Mutations in a minibinder against UPF0122 protein GT589_05385

The binder covered a mostly helical surface of UPF0122 protein GT589_05385 from Peptoclostridium. This surface comprised a hydrophobic stretch near the N-terminus, an acidic patch around a nearby loop, and parts of the later helices. All structures and binding outcomes described here were computed, and none was measured.

Target sequence, possibly one domain of the protein: MDLDKVVEISVLYDFYGGLLTDKQRDVVNLYYNEDYSLSEISENLQISRQAVYDTLKRAVKILKEYECKLKLLEKLYARNDLVEEINEGLAQLGEMTENTGCSEMADLIQRLKDCCRELLK

Starting binder, 91 residues: SGDLERVLSGIDRLLAEVRKPGYDAELVIRIIDETIAILDEPLAKQISPLYRFVYLALKKIRMRISELSADEIIGYLEEAQKRLKEAIARQ

Modelled complex:
Amino acid sequence: MDLDKVVEISVLYDFYGGLLTDKQRDVVNLYYNEDYSLSEISENLQISRQAVYDTLKRAVKILKEYECKLKLLEKLYARNDLVEEINEGLAQLGEMTENTGCSEMADLIQRLKDCCRELLK
Amino acid sequence: SGDLERVLSGIDRLLAEVRKPGYDAELVIRIIDETIAILDEPLAKQISPLYRFVYLALKKIRMRISELSADEIIGYLEEAQKRLKEAIARQ
């Protein structure tokens, strides 16, 4: 399996996994996060390999449909990109004002950096 | 950051071991576990495609170490190394 595709589904699961049934969540997690084979999941959950495959296909479709409609992951990536640009600007501002000795300016810059850190949590 | 470089160091150690004829699988697993522990941190790392790629690659190697050839393992590790080096260069 293309590992980049596995990464995509694994991240979607973190966002939208709560919208899946318990069975769907178990199957998706074992397959995409824990690297279990269909056969291993079949034995672990006591369902047929075909049922595992059908559950995976349905769950992945649900995860992709929610992202298509809500775009929460896309928006979070865009927000994080903007926050990183702000961080870069604050670093530059800190350098430009380094020799001023203004503790109020240094404190403000640090407080803004702390806000960026919180946004990326 | 320091975390990107610590993760890259783990990848480099893994490559060095796996490239040996008859590499030590128990050592590989231990280095994987140490490297994964670095990745278990804030949400920004959890949603990062880079850190998720590295995590899932290491997890696959750990789960399938007896089934994967050394060349397959090296392939995953080299791709992770490439991505980590690109990210470090952007800092």
């Amino acid at each position: 399996m293309d590992l980049d595709k596995v990464v995509e589904i694994s991240v979607l699961y973190d966002f939208y996994g709560g919208l899946l049934t318990d069975k769907q969540r178990d199957v998706v997690n074992l397959y995409y996060n824990e690297d279990y084979s269909l056969s291993e999941i079949s034995e672990n959950l006591q369902i047929s390999r075909q049922a595992v495959y059908d559950t995976l296909k349905r769950a992945v479709k649900i995860l992709k449909e929610y992202e298509c409609k809500l775009k929460l992951l896309e928006k979070l990536y865009a927000r994080n990109d903007l926050v990183e640009e702000i961080n870069e600007g604050l670093a530059q501002l800190g350098e430009m004002t380094e020799n001023t000795g203004c503790s109020e300016m240094a404190d403000l810059i640090q407080r803004l950096k702390d806000c960026c850190r919180e946004l990326l949590k | 950051s320091g975390d990107l470089e610590r993760v890259l160091s783990g990848i480099d150690r893994l490559l060095a071991e796996v490239r040996k004829p008859g590499y030590d699988a128990e050592l590989v697993i231990r280095i994987i576990d140490e490297t994964i522990a670095i990745l278990d941190e804030p949400l920004a790392k959890q949603i990062s495609p880079l850190y998720r790629f590295v995590y899932l690659a290491l997890k696959k190697i750990r789960m399938r170490i007896s089934e994967l050839s050394a060349d397959e393992i090296i392939g995953y590790l080299e791709e992770a190394q490439k991505r980590l080096k690109e990210a470090i260069a952007r800092q």

In the starting model, the binder's helix 3 laid Arg52, Phe53 and Leu56 across target Leu3, Val6, Val7 and Val11. Further along that helix, Lys59, Lys60 and Arg64 formed salt bridges with target Glu34, Asp35 and Glu40, while helix 4 met the target's N-terminal end. Each step mutated the parent, meaning the best binder so far, and a variant replaced the parent only if it was predicted to bind better.

Step 1. With I47V, A57S and R83K in place, the binder was predicted to bind far worse. In the loop before helix 3, Val47 reached target Phe15 but lacked the backbone hydrogen bond to target Tyr77. Ser57, like alanine, only grazed target Leu3, and Lys83 lost the salt bridge to target Asp4. The decline could not be assigned to any one mutation.

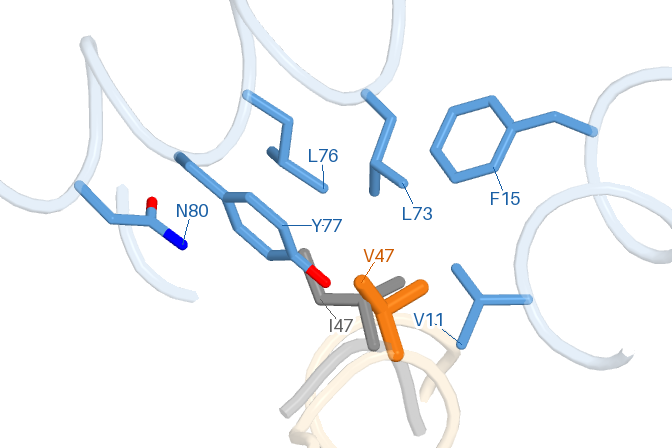
I47V near target Phe15, Leu76 and Tyr77, with the old side chain in gray, the new one in orange and target residues in blue. In every panel, a dashed line is a polar contact in that particular model; the text follows the consensus of the predictions, so the two can differ.

Step 2. The S48N variant was computed to bind better and became the parent. Neither serine nor asparagine at this loop position held a steady contact with the target. However, binder Ile47 moved from target Leu76 to Asp14, and binder Pro49 picked up Leu76. The benefit may therefore have been indirect, arising from how the loop seated its neighbours.

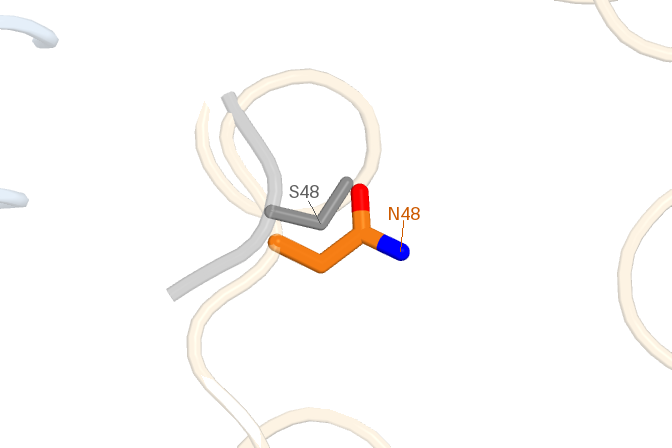
S48N, with the old binder overlaid on the new pose and no target residue close enough to draw.

Step 3. For predicted binding, L56V was harmful. Leucine in helix 3 had touched target Val6, Val7 and Asn33, whereas the shorter valine reached only the first two. Binder Lys59 also stopped packing against target Glu34. In this parent, the shorter reach may have loosened the edge of the acidic patch.

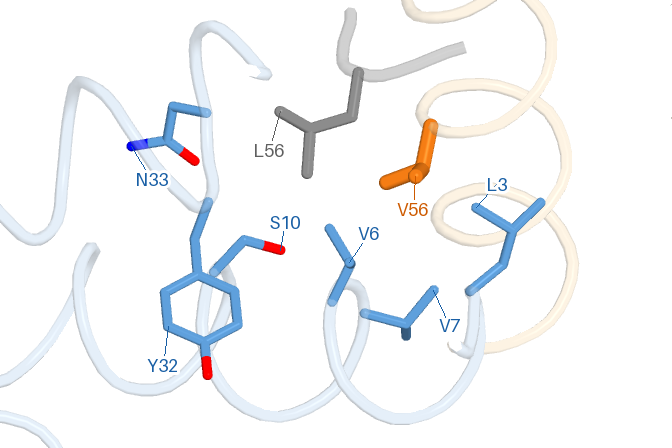
L56V among target Val6, Val7 and Asn33.

Step 4. Introducing P49K, K60S and R90F gave a large decline in predicted binding. Pro49 had nestled against target Val11, Leu76 and Tyr77, but lysine kept only Tyr77. Ser60 offered target Asp35 a hydrogen bond in place of a salt bridge, and Phe90 touched target Glu84 without pairing with its charge. Any of these losses could have contributed.

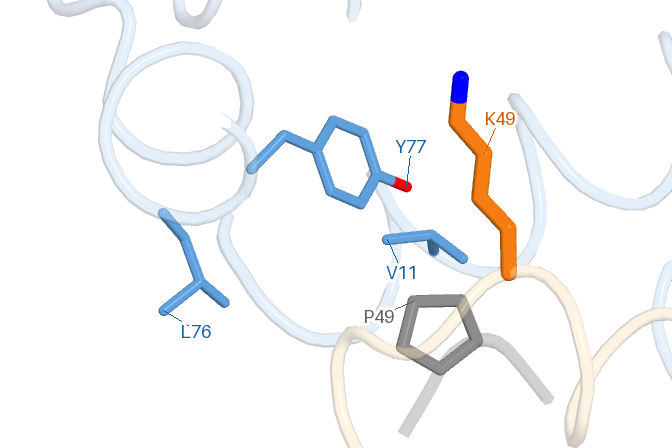
P49K beside target Val11, Leu76 and Tyr77.

Step 5. With A57L, the binder was expected to bind far worse. Alanine in helix 3 had only brushed target Leu3, and leucine pressed against both Leu3 and Val7. The pose shifted, and binder Arg52 lost Val7 while Pro49 lost target Leu76. The larger side chain probably acted as a wedge, adding local contact at the expense of the overall fit.

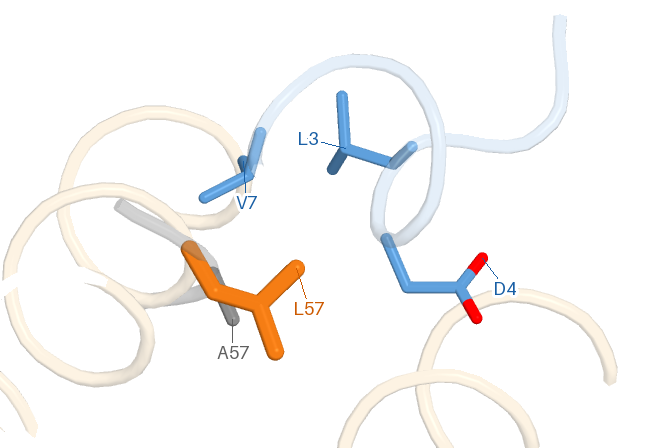
A57L near target Leu3, Asp4 and Val7, with the old binder overlaid on the new pose.

Step 6. The G75Y variant was judged far worse in predicted binding. Gly75 in helix 4 had lain just within reach of target Met1, but tyrosine found no stable partner. The distant loop around binder Ile47 reverted toward its starting contacts. The local contacts did not explain so large a decline.

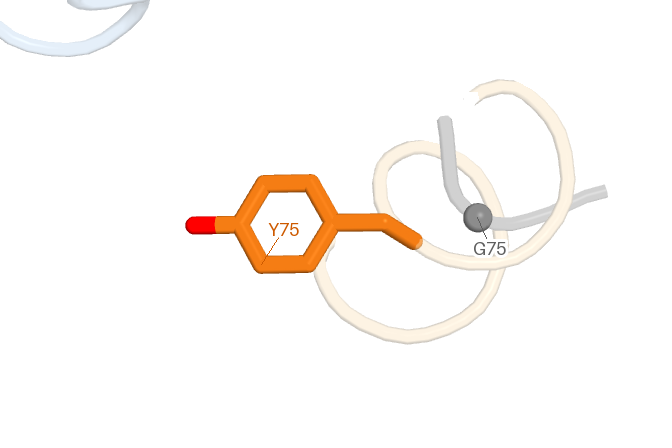
G75Y, with no target residue close enough to draw.

Step 7. For predicted binding, R52K, K59R and R90K together were inconsequential, and the parent was retained. Lys52 kept the packing on target Val7, Ser10 and Val11, the hydrogen bond to Ser10 and the salt bridge to Asp14. Arg59 and Lys90 still paired with target Glu34 and Glu84, respectively. Either long, positively charged side chain appeared to serve at these sites.

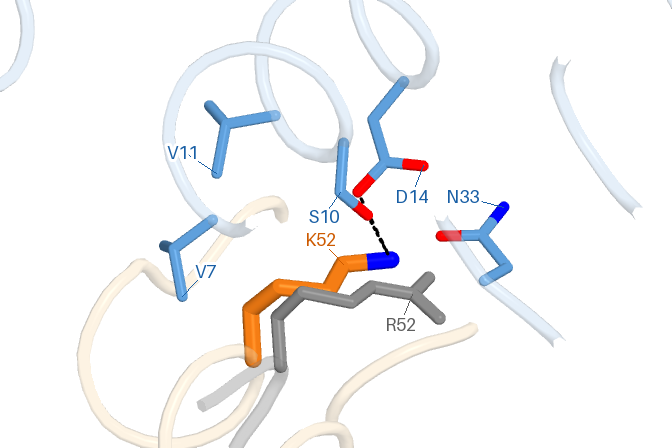
R52K among target Val7, Ser10, Val11 and Asp14.

Step 8. Introducing E79N produced a steep fall in computed binding. Neither residue at this helix 4 position contacted the target steadily, although binder Ile47 lost target Asp14 and Pro49 lost target Leu76. Asparagine is generally a poor helix former and may have unsettled the binder, but the contacts gave no direct explanation.

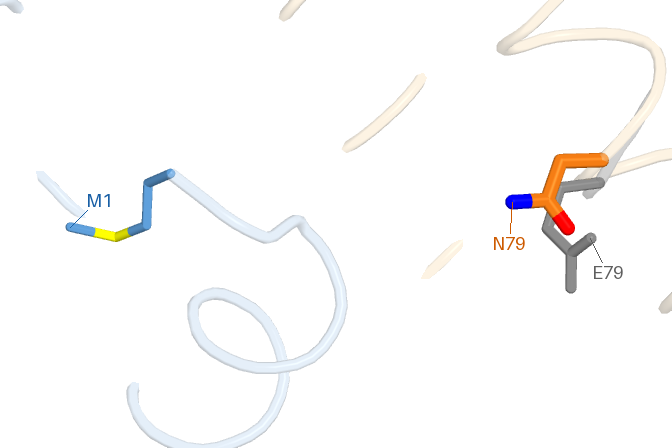
E79N near target Met1.

Step 9. With R52Y, M63A and R83E in place, predicted binding was far worse. The variant could not be placed reliably on the target, so its contacts were unknown. The mutations removed the positive partners of target Asp14 and Asp4, as well as the methionine that had rested on target Asp35 and Tyr36. Glu83 might also have repelled Asp4.

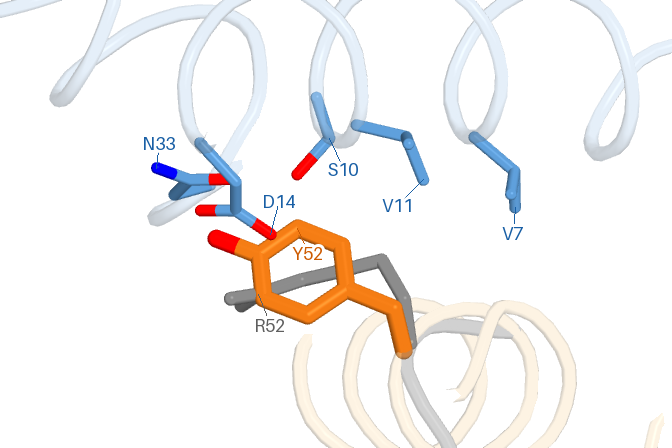
R52Y near target Val7, Ser10, Val11 and Asp14, with the variant overlaid on the earlier design's pose.

Step 10. The variant carrying P49L, K60Y and R64K was computed to be much weaker. Leu49 kept target Val11 and Tyr77 but missed Leu76, and Tyr60 touched target Met1 and Asp35 without a salt bridge. Arg64 had bridged target Asp35 and Glu40 and hydrogen-bonded to the Asp35 backbone, whereas lysine scarcely reached Asp35. Arginine's broad guanidinium group may suit that arrangement better, though it was not tested separately.

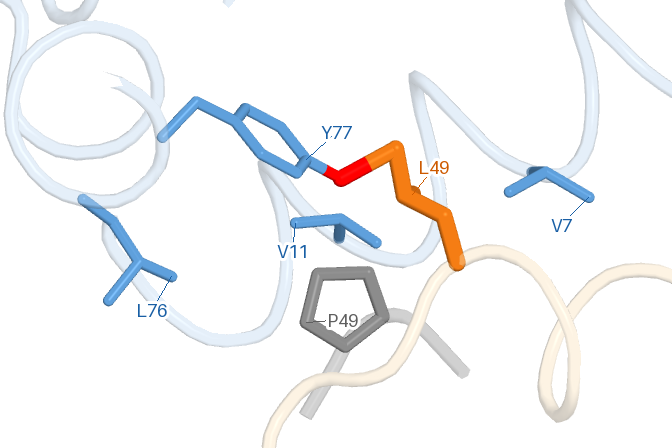
P49L beside target Val11, Leu76 and Tyr77.

Step 11. For predicted binding, L56V, M63R and Q91I together were beneficial, and this variant became the parent. Arg63 preserved methionine's packing on target Asp35 and Tyr36 and added a salt bridge to Glu40. C-terminal Ile91 lay against target Arg117, which glutamine had hardly touched. Val56 now contacted target Leu3 and Val7, and binder Tyr55 gained a hydrogen bond to target Glu34. Because L56V alone had been unfavorable in step 3, its companions probably offset it or changed its setting.

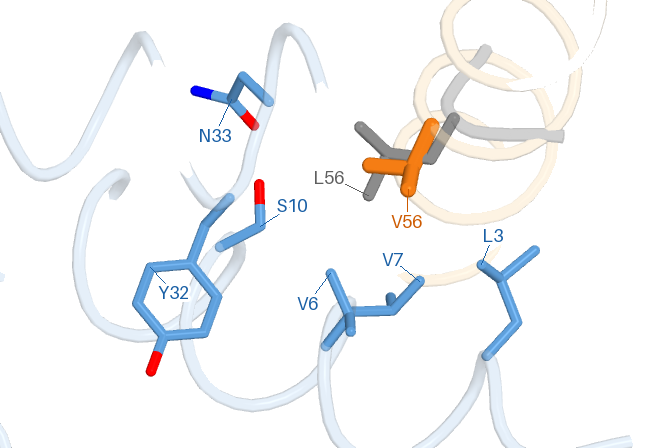
L56V among target Leu3, Val6, Val7 and Asn33.

Step 12. Introducing R52H, K60F and E79S led to a large drop in expected binding. His52 hydrogen-bonded to target Ser10 and Asp14 but lost the salt bridge and the contact with Val7. Phe60 left target Asp35 for Met1 and Leu3, while Ser79 gave up the Met1 contact that glutamate made in this parent. The loss of two charge pairs was a plausible cause.

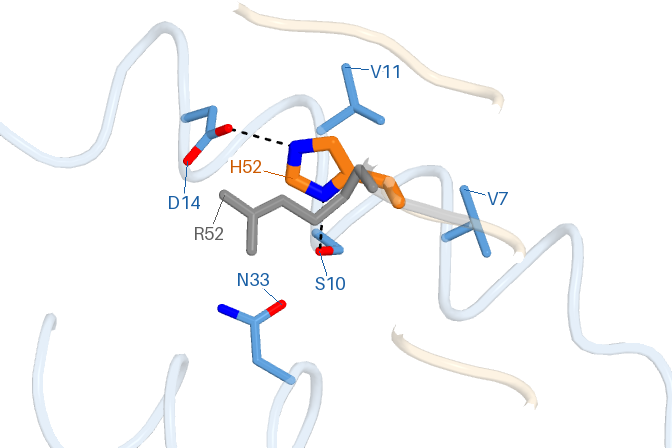
R52H among target Val7, Ser10, Val11 and Asp14.

Step 13. With R83K alone, the binder was predicted to bind about the same, and the parent stood. Lysine in helix 4 lost the salt bridge to target Asp4 and made only a glancing contact. That bridge thus seemed dispensable here, which pointed toward I47V or A57S as the problem in step 1, although the parents differed.

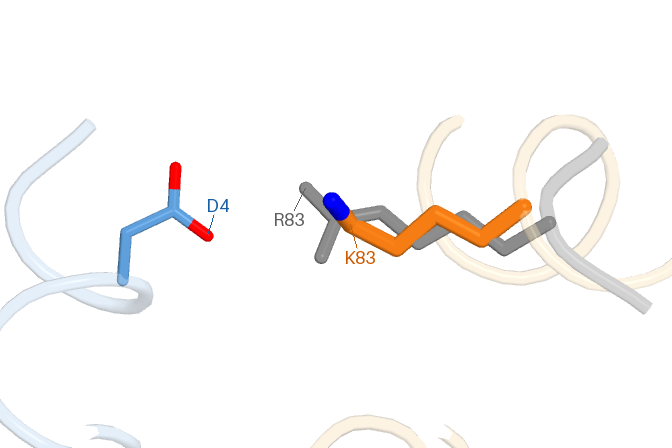
R83K beside target Asp4.

Step 14. The variant with Y76H, E79A and I91V showed little change in predicted binding and was not adopted. His76 kept target Leu3, but both it and Ala79 lost target Met1. Val91 still lay against target Arg117. The Met1 contacts therefore appeared to count for little, and position 79 did not strictly need a negative charge.

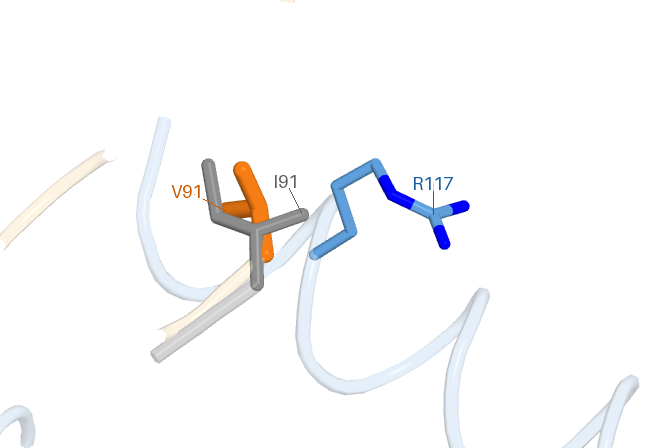
I91V beside target Arg117.

Step 15. For modelled binding, P49G was harmful. Proline at the start of helix 3 had fitted against target Val11, Leu76 and Tyr77, whereas glycine made only faint contacts. Binder Ile91 also lost target Arg117. The compact, rigid ring probably both filled this hydrophobic site and steadied the helix end, consistent with the lysine and leucine variants in steps 4 and 10.

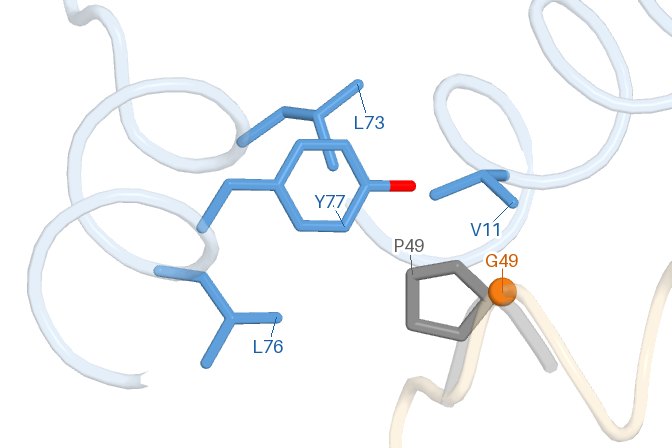
P49G near target Val11, Leu76 and Tyr77.

Step 16. Introducing V56I, R64Y and I91V gave a large decline in predicted binding. Ile56 kept target Val7 and exchanged Leu3 for Val6, and Val91 retained target Arg117. Tyr64 preserved the hydrogen bond to the target Asp35 backbone but lost the salt bridges to Asp35 and Glu40. As in step 10, their loss was a likely but unproven cause.

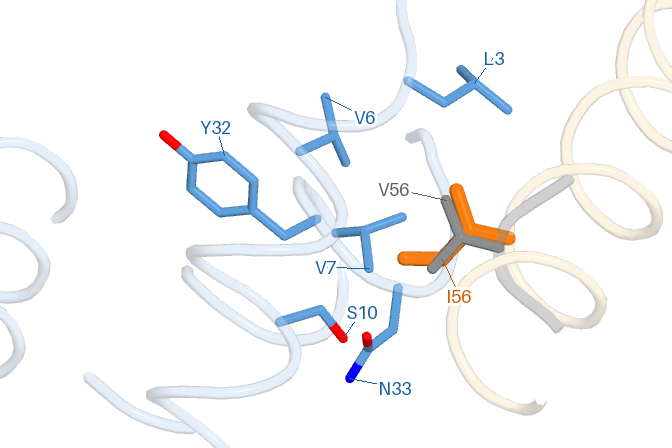
V56I among target Leu3, Val6 and Val7.

Step 17. With Q46A in place, the binder was expected to bind far worse. Gln46, in the loop before helix 3, had rested on the target's C-terminal Lys121 and hydrogen-bonded to its backbone. Alanine, which is short and has no polar side-chain group, did neither. Glutamine probably anchored this edge of the interface.

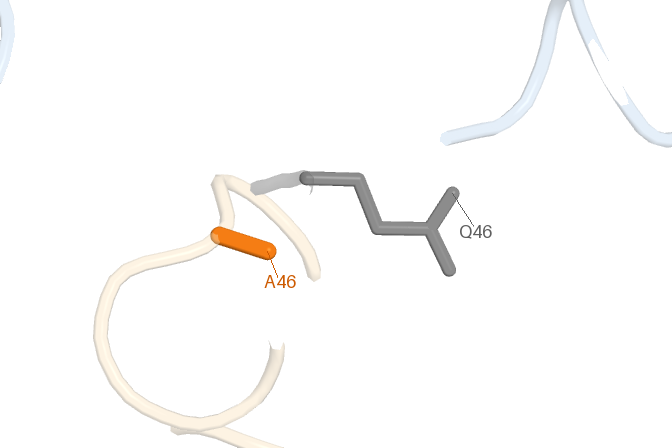
Q46A, with the old binder overlaid on the new pose and no target residue close enough to draw.

The best design was the variant from step 11, which carried S48N, L56V, M63R and Q91I. It was predicted to bind far better than the starting binder, with a confidently modelled interface.

Final binder: SGDLERVLSGIDRLLAEVRKPGYDAELVIRIIDETIAILDEPLAKQINPLYRFVYVALKKIRRRISELSADEIIGYLEEAQKRLKEAIARI

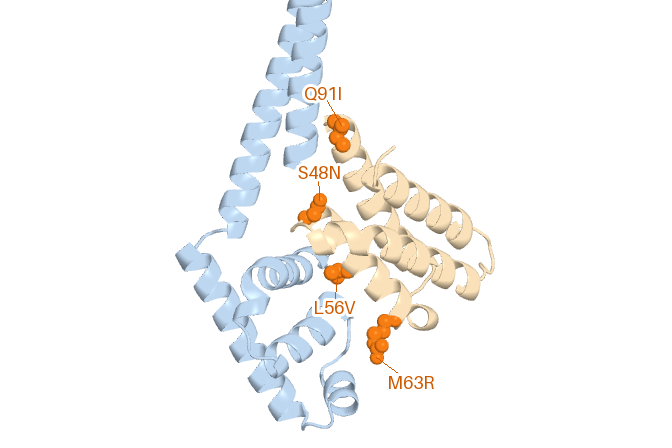
The final complex, with the target in pale blue, the binder in pale orange and side chains that differ from the start as orange spheres.

Overall, the predictions favored a closely fitted hydrophobic centre flanked by positive charges. The centre placed binder Pro49 against target Val11, Leu76 and Tyr77, and binder Phe53 and an aliphatic residue at 56 against target Leu3 and Val7. Position 57 was best left as alanine, and the preference at 56 depended on the accompanying mutations.

Around that centre, the models favored arginine or lysine at binder positions 52, 59 and 90, facing target Asp14, Glu34 and Glu84. Lys60, Arg63 and Arg64 served target Asp35 and Glu40, although the evidence for these charges came from combined mutations. At the edges, the preferred residues were Gln46 for the target Lys121 backbone, Asn48 in the same binder loop, and isoleucine or valine at 91 against target Arg117. Contacts with target Met1 and the Asp4 salt bridge appeared less important. The predictions argued against leucine at 57, tyrosine at 75, asparagine at 79, replacing Pro49, shortening Gln46, and removing the charges that faced the target's acidic patch.